User: A lone phenylalanine sits among the acidic side chains at this site on a 2Fe-2S ferredoxin from Pseudomonadota. How does the binder, a 73-residue minibinder, meet that surface?

Target: MPKLLVRKHELICPHEVILDVNEGDNLCEVLLKNEINIEHACEMSRACTTCHVVLRAGFNSVVAPEEDEEDLLDRAWGLEAESRLSCQVIVGKEDLEIEIPKYTINHARE

Starting binder: NMSPKEFRRRLEIVKRNRKILVKGSRALLRYAIKNDDKERARIFMEWLEEVRDLIENPVIYARLLLQARRVLQ

This is the structural model for those sequences.
């Protein structure tokens, strides 16, 4: 059973949290179920960047991003090489470690 | 399946058309990823170095490189 480590985020996850997760779980749904209230303005429809996270570990254990996710991420504040939209990430076989960006506001206004 | 020659040809089209450089790069990389195609990933990485200066956002370049290297592992 893989583990999900969520790094400290001052507003959304004030203390580091380690969660037991299952292969096939939607990362954004797992966070919300555990009261880690990441923004998700587009309700997982790939229309915004508010669910942006950085996969600090386990990036290669999940399916690579699709084209529309990449197009949205190109406009995200704080984009990094291992950035994903958490609503598009499905938990695989390996442990994950994520960091929620300090600024998750959709600055593209769309 | 796309041949190495055809893959290189499509990369050249992408290189010559700045408007589609990033999107075309991703499409060809996605082909290599979905097929677990190490030969196309290696071809892509060689080509990516040629276009490094044309890709304005260094994070986008790093994302392309990281994902191509993932195929080679």
């Amino acid at each position: 059973m893989p583990k999900l480590l969520v790094r400290k985020h001052e507003l959304i996850c004030p203390h580091e949290v380690i969660l037991d997760v299952n292969e096939g779980d939607n990362l954004c749904e797992v966070l919300l179920k555990n009261e880690i209230n990441i923004e998700h303005a587009c309700e997982m429809s790939r229309a915004c960047t508010t669910c942006h996270v950085v996969l600090r570990a386990g990036f290669n254990s999940v399916v690579a991003p699709e084209e529309d996710e990449e197009d949205l991420l190109d406009r995200a504040w704080g984009l990094e090489a291992e950035s994903r939209l958490s609503c598009q990430v499905i938990v695989g076989k390996e442990d994950l470690e994520i960091e929620i960006p300090k600024y998750t506001i959709n600055h593209a206004r769309e | 399946n796309m041949s190495p020659k055809e893959f290189r040809r499509r990369l050249e089209i992408v290189k010559r058309n700045r408007k589609i450089l990033v999107k075309g790069s991703r499409a060809l990389l996605r082909y290599a990823i979905k097929n677990d195609d190490k030969e196309r990933a290696r071809i892509f990485m060689e080509w990516l170095e040629e276009v490094r200066d044309l890709i304005e956002n260094p994070v986008i370049y790093a994302r392309l490189l990281l994902q191509a290297r993932r195929v080679l592992q």

Advisor: All structures and outcomes here are computed predictions, with no experimental measurement behind them. From its second helix, the binder directs Lys23, Arg26 and Arg30 toward the target's acidic Glu67, Glu70, Asp71 and Asp74. Its fourth helix sets Leu66 and Gln67 against that phenylalanine, Phe59, while its Arg63 pairs with target Glu70 and hydrogen-bonds to the backbone of a neighboring loop and strand.

User: What does L66I/R70A do to the binder?

Advisor: It ranks better and becomes the parent, the design that further mutations build on. In the fourth helix, Ile66 keeps leucine's packing against target Phe59 and Ala81, though here it misses Glu82. Ala70 still rests on target Asn60 but gives up arginine's hydrogen bonds to the backbone of Asn60 and Val62. Those bonds appear dispensable, although neither mutation can be credited alone.

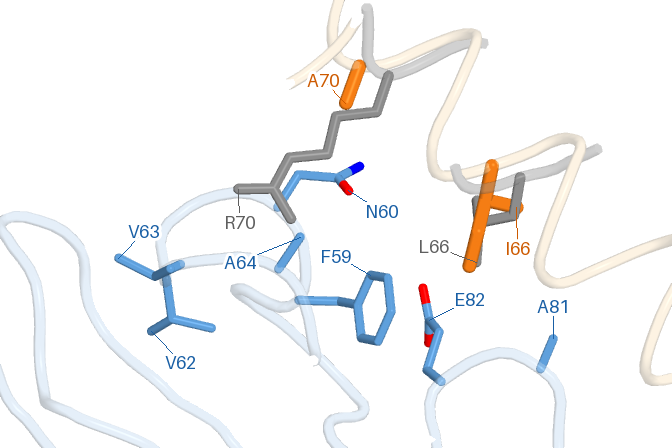
L66I/R70A near target Phe59, Asn60 and Ala81, with old side chains gray, new ones orange and target residues blue. Only one of the repeated predictions is pictured each time, with dashes for its possible hydrogen bonds; the discussion ignores those that don't recur across predictions.

User: What about A62E/A70R?

Advisor: This variant is less likely to bind, by the model, so the parent stays. Arg70 recovers its backbone hydrogen bonds, and Glu62 packs on target Ala81, which alanine only grazed. However, binder Ile33 loses contact with target Ala64. Placing a carboxylate near an acidic surface may also carry a cost.

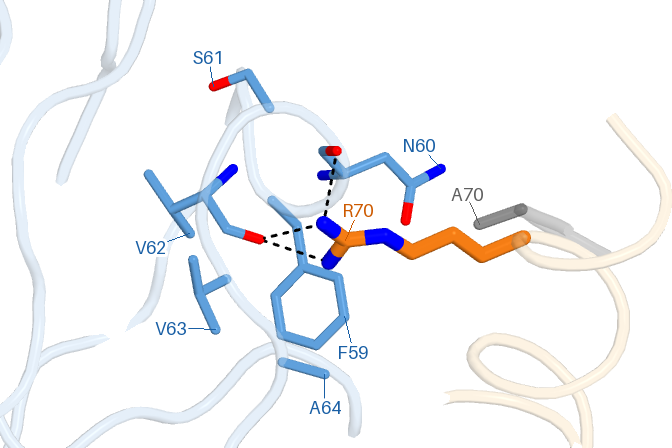
A70R beside target Asn60 and Val62.

User: And R26E/R63K/A70Q?

Advisor: It ranks far worse and is dropped. The model cannot place the binder reliably, so the new contacts are unknown. In the parent, Arg26 forms salt bridges with target Glu70 and Asp74, which glutamate would probably repel. Lys63 keeps its charge but lacks arginine's branched set of hydrogen-bond donors, and Gln70 adds bulk by target Asn60. Any of these could contribute.

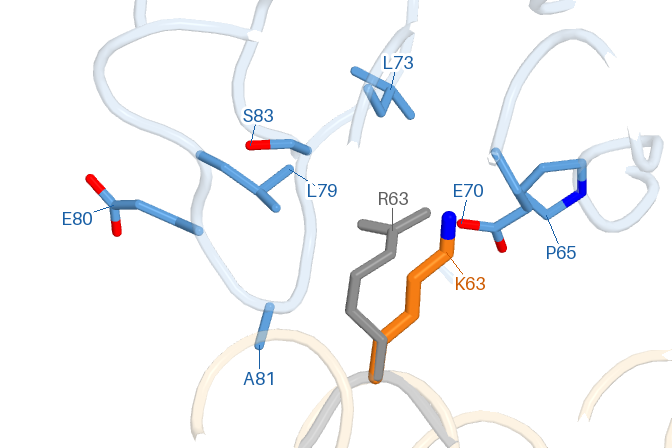
R63K laid onto the parent's pose, near target Glu70, Ala81 and Ser83.

User: How does I60L/A62L fare?

Advisor: It ranks about the same, and the parent is kept. Both fourth-helix leucines sit at the fringe, Leu60 brushing target Asp74 and Leu79, and Leu62 brushing Ala81. Binder Arg26 trades its salt bridge with target Glu70 for one with Asp71. The leucines seem to bury too little surface to matter.

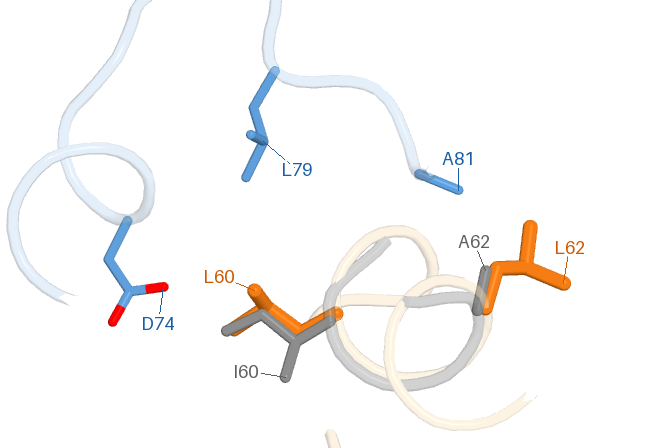
I60L/A62L beside target Asp74, Leu79 and Ala81.

User: What happens with W47Y/Q67M?

Advisor: The pair is predicted to stabilize the complex and is carried forward. Gln67 packed on target Phe59 and hydrogen-bonded to Glu70. Met67 forfeits that bond but packs on both Phe59 and Pro65, a plausible fit for a flexible, nonpolar chain. Binder Arg63 also gains packing on target Glu70, while losing its backbone bond to Glu80. Position 47, in the third helix, has no steady target contact either way, but an effect through the fold remains possible.

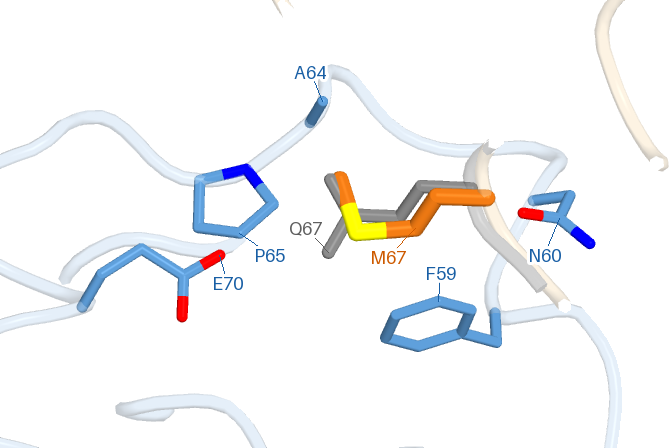
Q67M with target Phe59, Pro65 and Glu70.

User: What is the result of I60N/A70S?

Advisor: The model finds it far less likely to bind, and it is set aside. Asn60 of the binder only skims the target, as isoleucine did, and Ser70 keeps alanine's contact with the target's Asn60. Elsewhere, binder Lys23 loses its salt bridge to target Glu67, and Arg63 its packing on Glu70. Both new residues favor helices less than the old ones, which may unsettle the fourth helix.

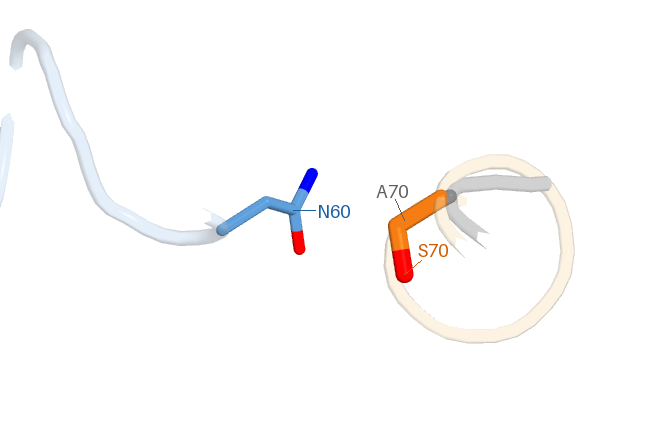
A70S next to target Asn60.

User: What about K23N/M45L/L64M?

Advisor: This one ranks better and takes over as parent. Lys23 made salt bridges with target Glu67 and Asp71, whereas Asn23 hardly reaches either. Binder Arg26 now adds Asp71 to its partners, perhaps because the lysine no longer competes for it. Positions 45 and 64 make no steady target contact before or after, but could help the binder's own packing, so the source of the gain is uncertain.

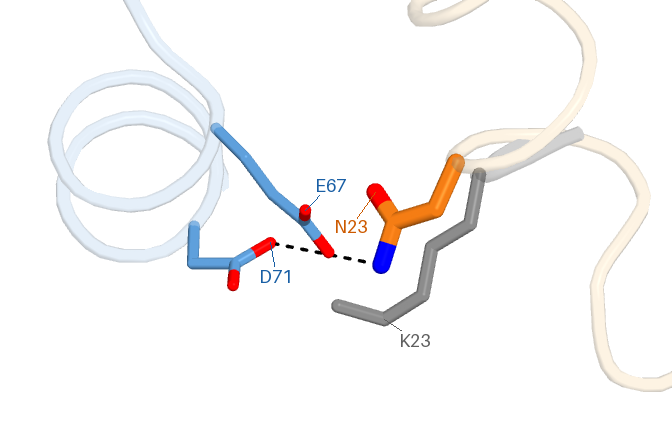
K23N facing target Glu67 and Asp71.

User: And I60V/A62H/R63H?

Advisor: A far worse ranking leaves the parent in place, and no dependable binding geometry emerges. Positions 60 and 62 were peripheral, but Arg63 joined target Glu70 to the backbone of Ala81 and Ser83. Histidine is shorter and mostly neutral, so losing that link is the likeliest explanation, though it is not tested alone.

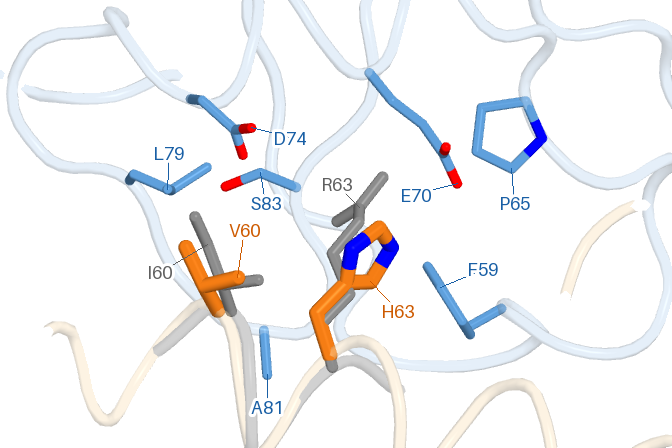
I60V/R63H near target Glu70, Asp74, Ala81 and Ser83.

User: How does I33W/I66Y compare?

Advisor: It is predicted to destabilize the complex greatly and is not kept. Trp33, in the second helix, extends isoleucine's contact with target Ala64 to Phe59 and Asn60. Tyr66 touches the same target residues as Ile66 does in this parent: Phe59, Ala81 and Glu82. Meanwhile binder Ala70 comes away from Asn60. The two large rings may crowd the area around Phe59 and prop the helices off the surface.

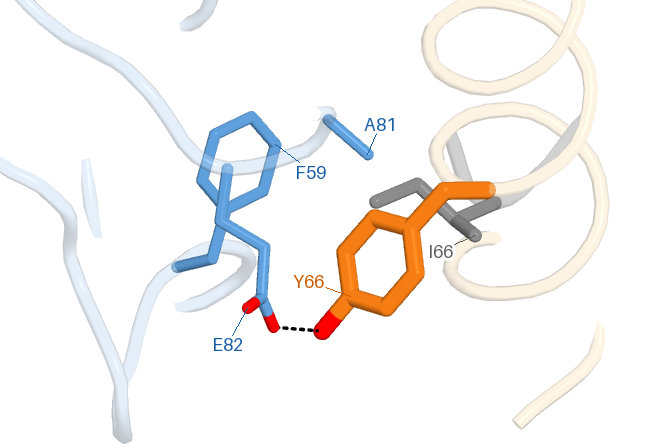
I66Y against target Phe59, Ala81 and Glu82.

User: What does N23K/R40L/A70R give?

Advisor: It ranks worse, so the parent is unchanged. Lys23 regains a salt bridge to target Asp71, Arg70 again bonds to the backbone of Asn60 and Val62, and position 40, in the third helix, still has no steady target contact. The added contacts do not explain the decline. Both returns to Arg70 rank worse, which hints that alanine suits this position, though other mutations accompany each.

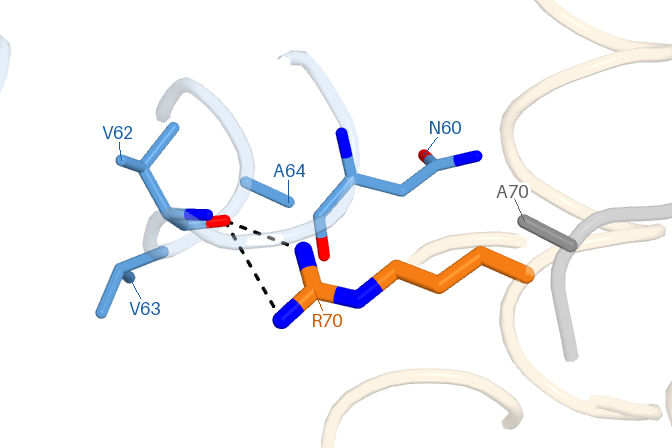
A70R with target Asn60, Val62 and Ala64.

User: What about R26L/R63M?

Advisor: By the model, binding is far less likely, and the variant is discarded with its placement unresolved. The parent's Arg26 pairs with target Glu70, Asp71 and Asp74, and its Arg63 also pairs with Glu70. Leucine and methionine offer nonpolar bulk without charge, presumably leaving those carboxylates without partners.

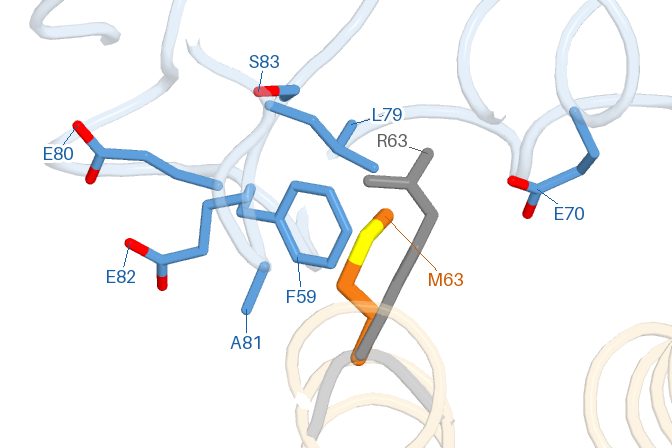
R63M superimposed on the parent's pose, near target Glu70, Ala81 and Ser83.

User: And R26F/K34H?

Advisor: The parent stays, since this ranks far worse. Phe26 still lies against target Glu70 but cannot form arginine's salt bridges. Further along the second helix, His34 loses lysine's salt bridge to target Glu66, and across the interface binder Met67 slips off Pro65. Arg63 is retained here, which suggests it cannot make up for the lost second-helix charges.

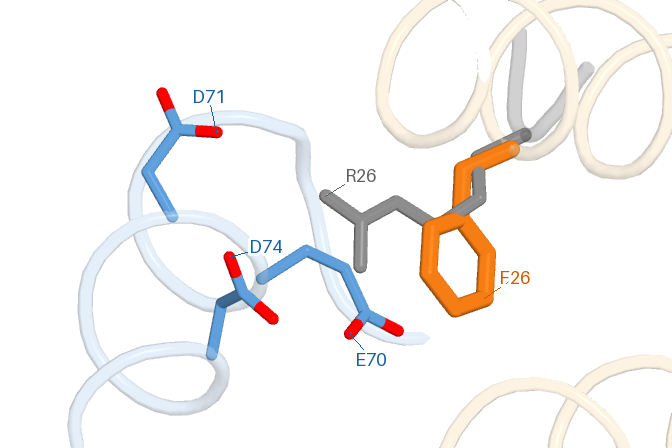
R26F facing target Glu70, Asp71 and Asp74.

User: What is predicted for I60R/I66L/A70S?

Advisor: It is predicted to destabilize the complex by a large margin and is rejected. Arg60 gains a salt bridge to target Asp74, which isoleucine merely brushed. But Leu66 loses target Ala81, and binder Arg63 no longer packs on Glu70. Ser70 still touches target Asn60. Both serine variants fare poorly, yet both also replace Ile60, so the blame cannot be separated.

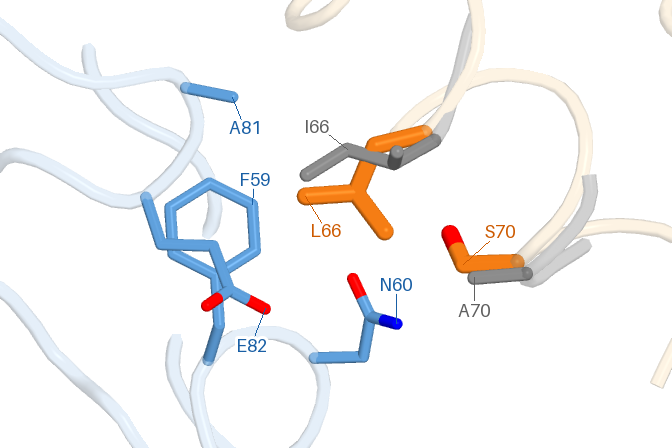
I66L/A70S near target Phe59, Asn60, Ala81 and Glu82.

User: How about N23E/R63Y/M67K?

Advisor: It ranks far worse, yields no trustworthy arrangement and is left behind. Judging from the parent, Glu23 would bring negative charge toward target Glu67 and Asp71. Tyr63 removes a salt bridge to Glu70, and Lys67 puts a charge where methionine covered Phe59 and Pro65. Each is a plausible mismatch.

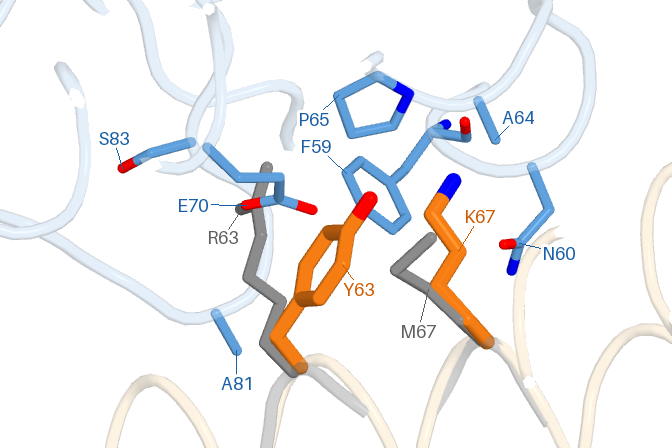
R63Y/M67K overlaid on the parent's pose, by target Phe59, Pro65 and Glu70.

User: What happens with I60V/R63T/M67F?

Advisor: This variant is far less likely to bind, by the model, and is not adopted. Its position on the target is too uncertain to read contacts from. Val60 is a small change at the edge, while Phe67 is stiffer and broader than methionine. Thr63 is uncharged and probably too short to span target Glu70 and the Ala81 backbone as arginine does.

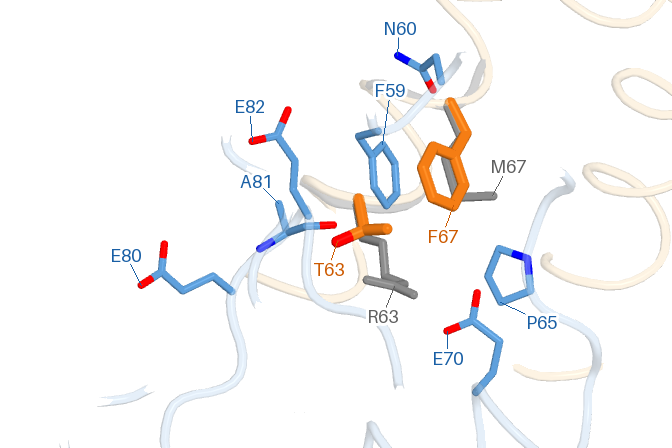
R63T/M67F placed on the parent's pose, near target Phe59, Glu70 and Ala81.

User: And N23K/A62E/M67Q?

Advisor: It ranks far worse, and the parent stands. Lys23 forms a salt bridge with target Asp71, Glu62 packs on Ala81, and Gln67 recovers its hydrogen bond to Glu70 while keeping Phe59 and losing Pro65. Weaker nonpolar packing and an added acid may outweigh the new bonds, though the contacts alone do not account for so large a drop.

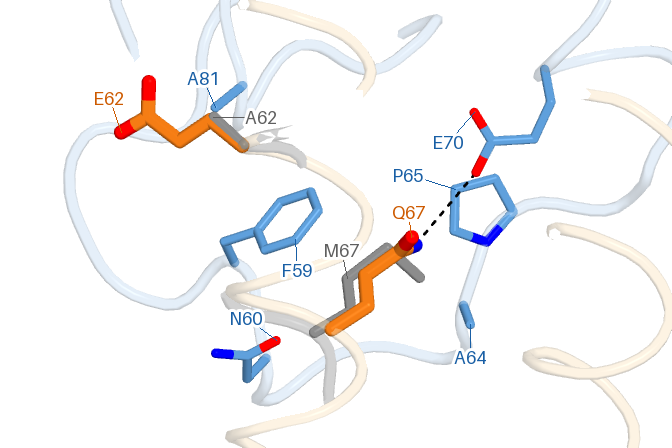
A62E/M67Q with target Phe59, Pro65, Glu70 and Ala81.

User: Which design comes out best overall?

Advisor: The one combining L66I/R70A, W47Y/Q67M and K23N/M45L/L64M. It ranks far better than the start, and its interface is predicted with confidence.

Final binder: NMSPKEFRRRLEIVKRNRKILVNGSRALLRYAIKNDDKERARIFLEYLEEVRDLIENPVIYARMLIMARAVLQ

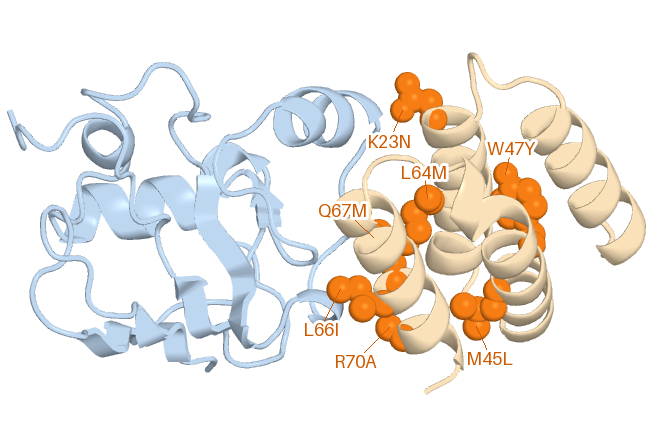
The final complex, with the target pale blue, the binder pale orange and side chains that differ from the start as orange spheres.

User: What does this target want from a binder?

Advisor: The predictions favor arginine at binder position 26, facing target Glu70, Asp71 and Asp74, and at 63, linking Glu70 to the backbone of Ala81 and Ser83. Every variant replacing either ranks far worse, though always alongside other mutations. Binder Lys34 adds a salt bridge to target Glu66, and Arg30 rests on Glu67.

Around target Phe59, the model prefers moderately sized nonpolar residues: the binder's Ile66 and Met67 on the ring, Ile33 on Ala64 and a small Ala70 on Asn60. Binder Val59, never varied, covers target Leu79 and Glu80.

The predictions argue against acids facing this acidic surface, paired bulky aromatics at 33 and 66, and residues that may weaken the fourth helix. Extra polar contacts from positions 23, 60, 67 and 70 bring no evident benefit in these combinations, so the favored design keeps its central arginines and close nonpolar packing beside them.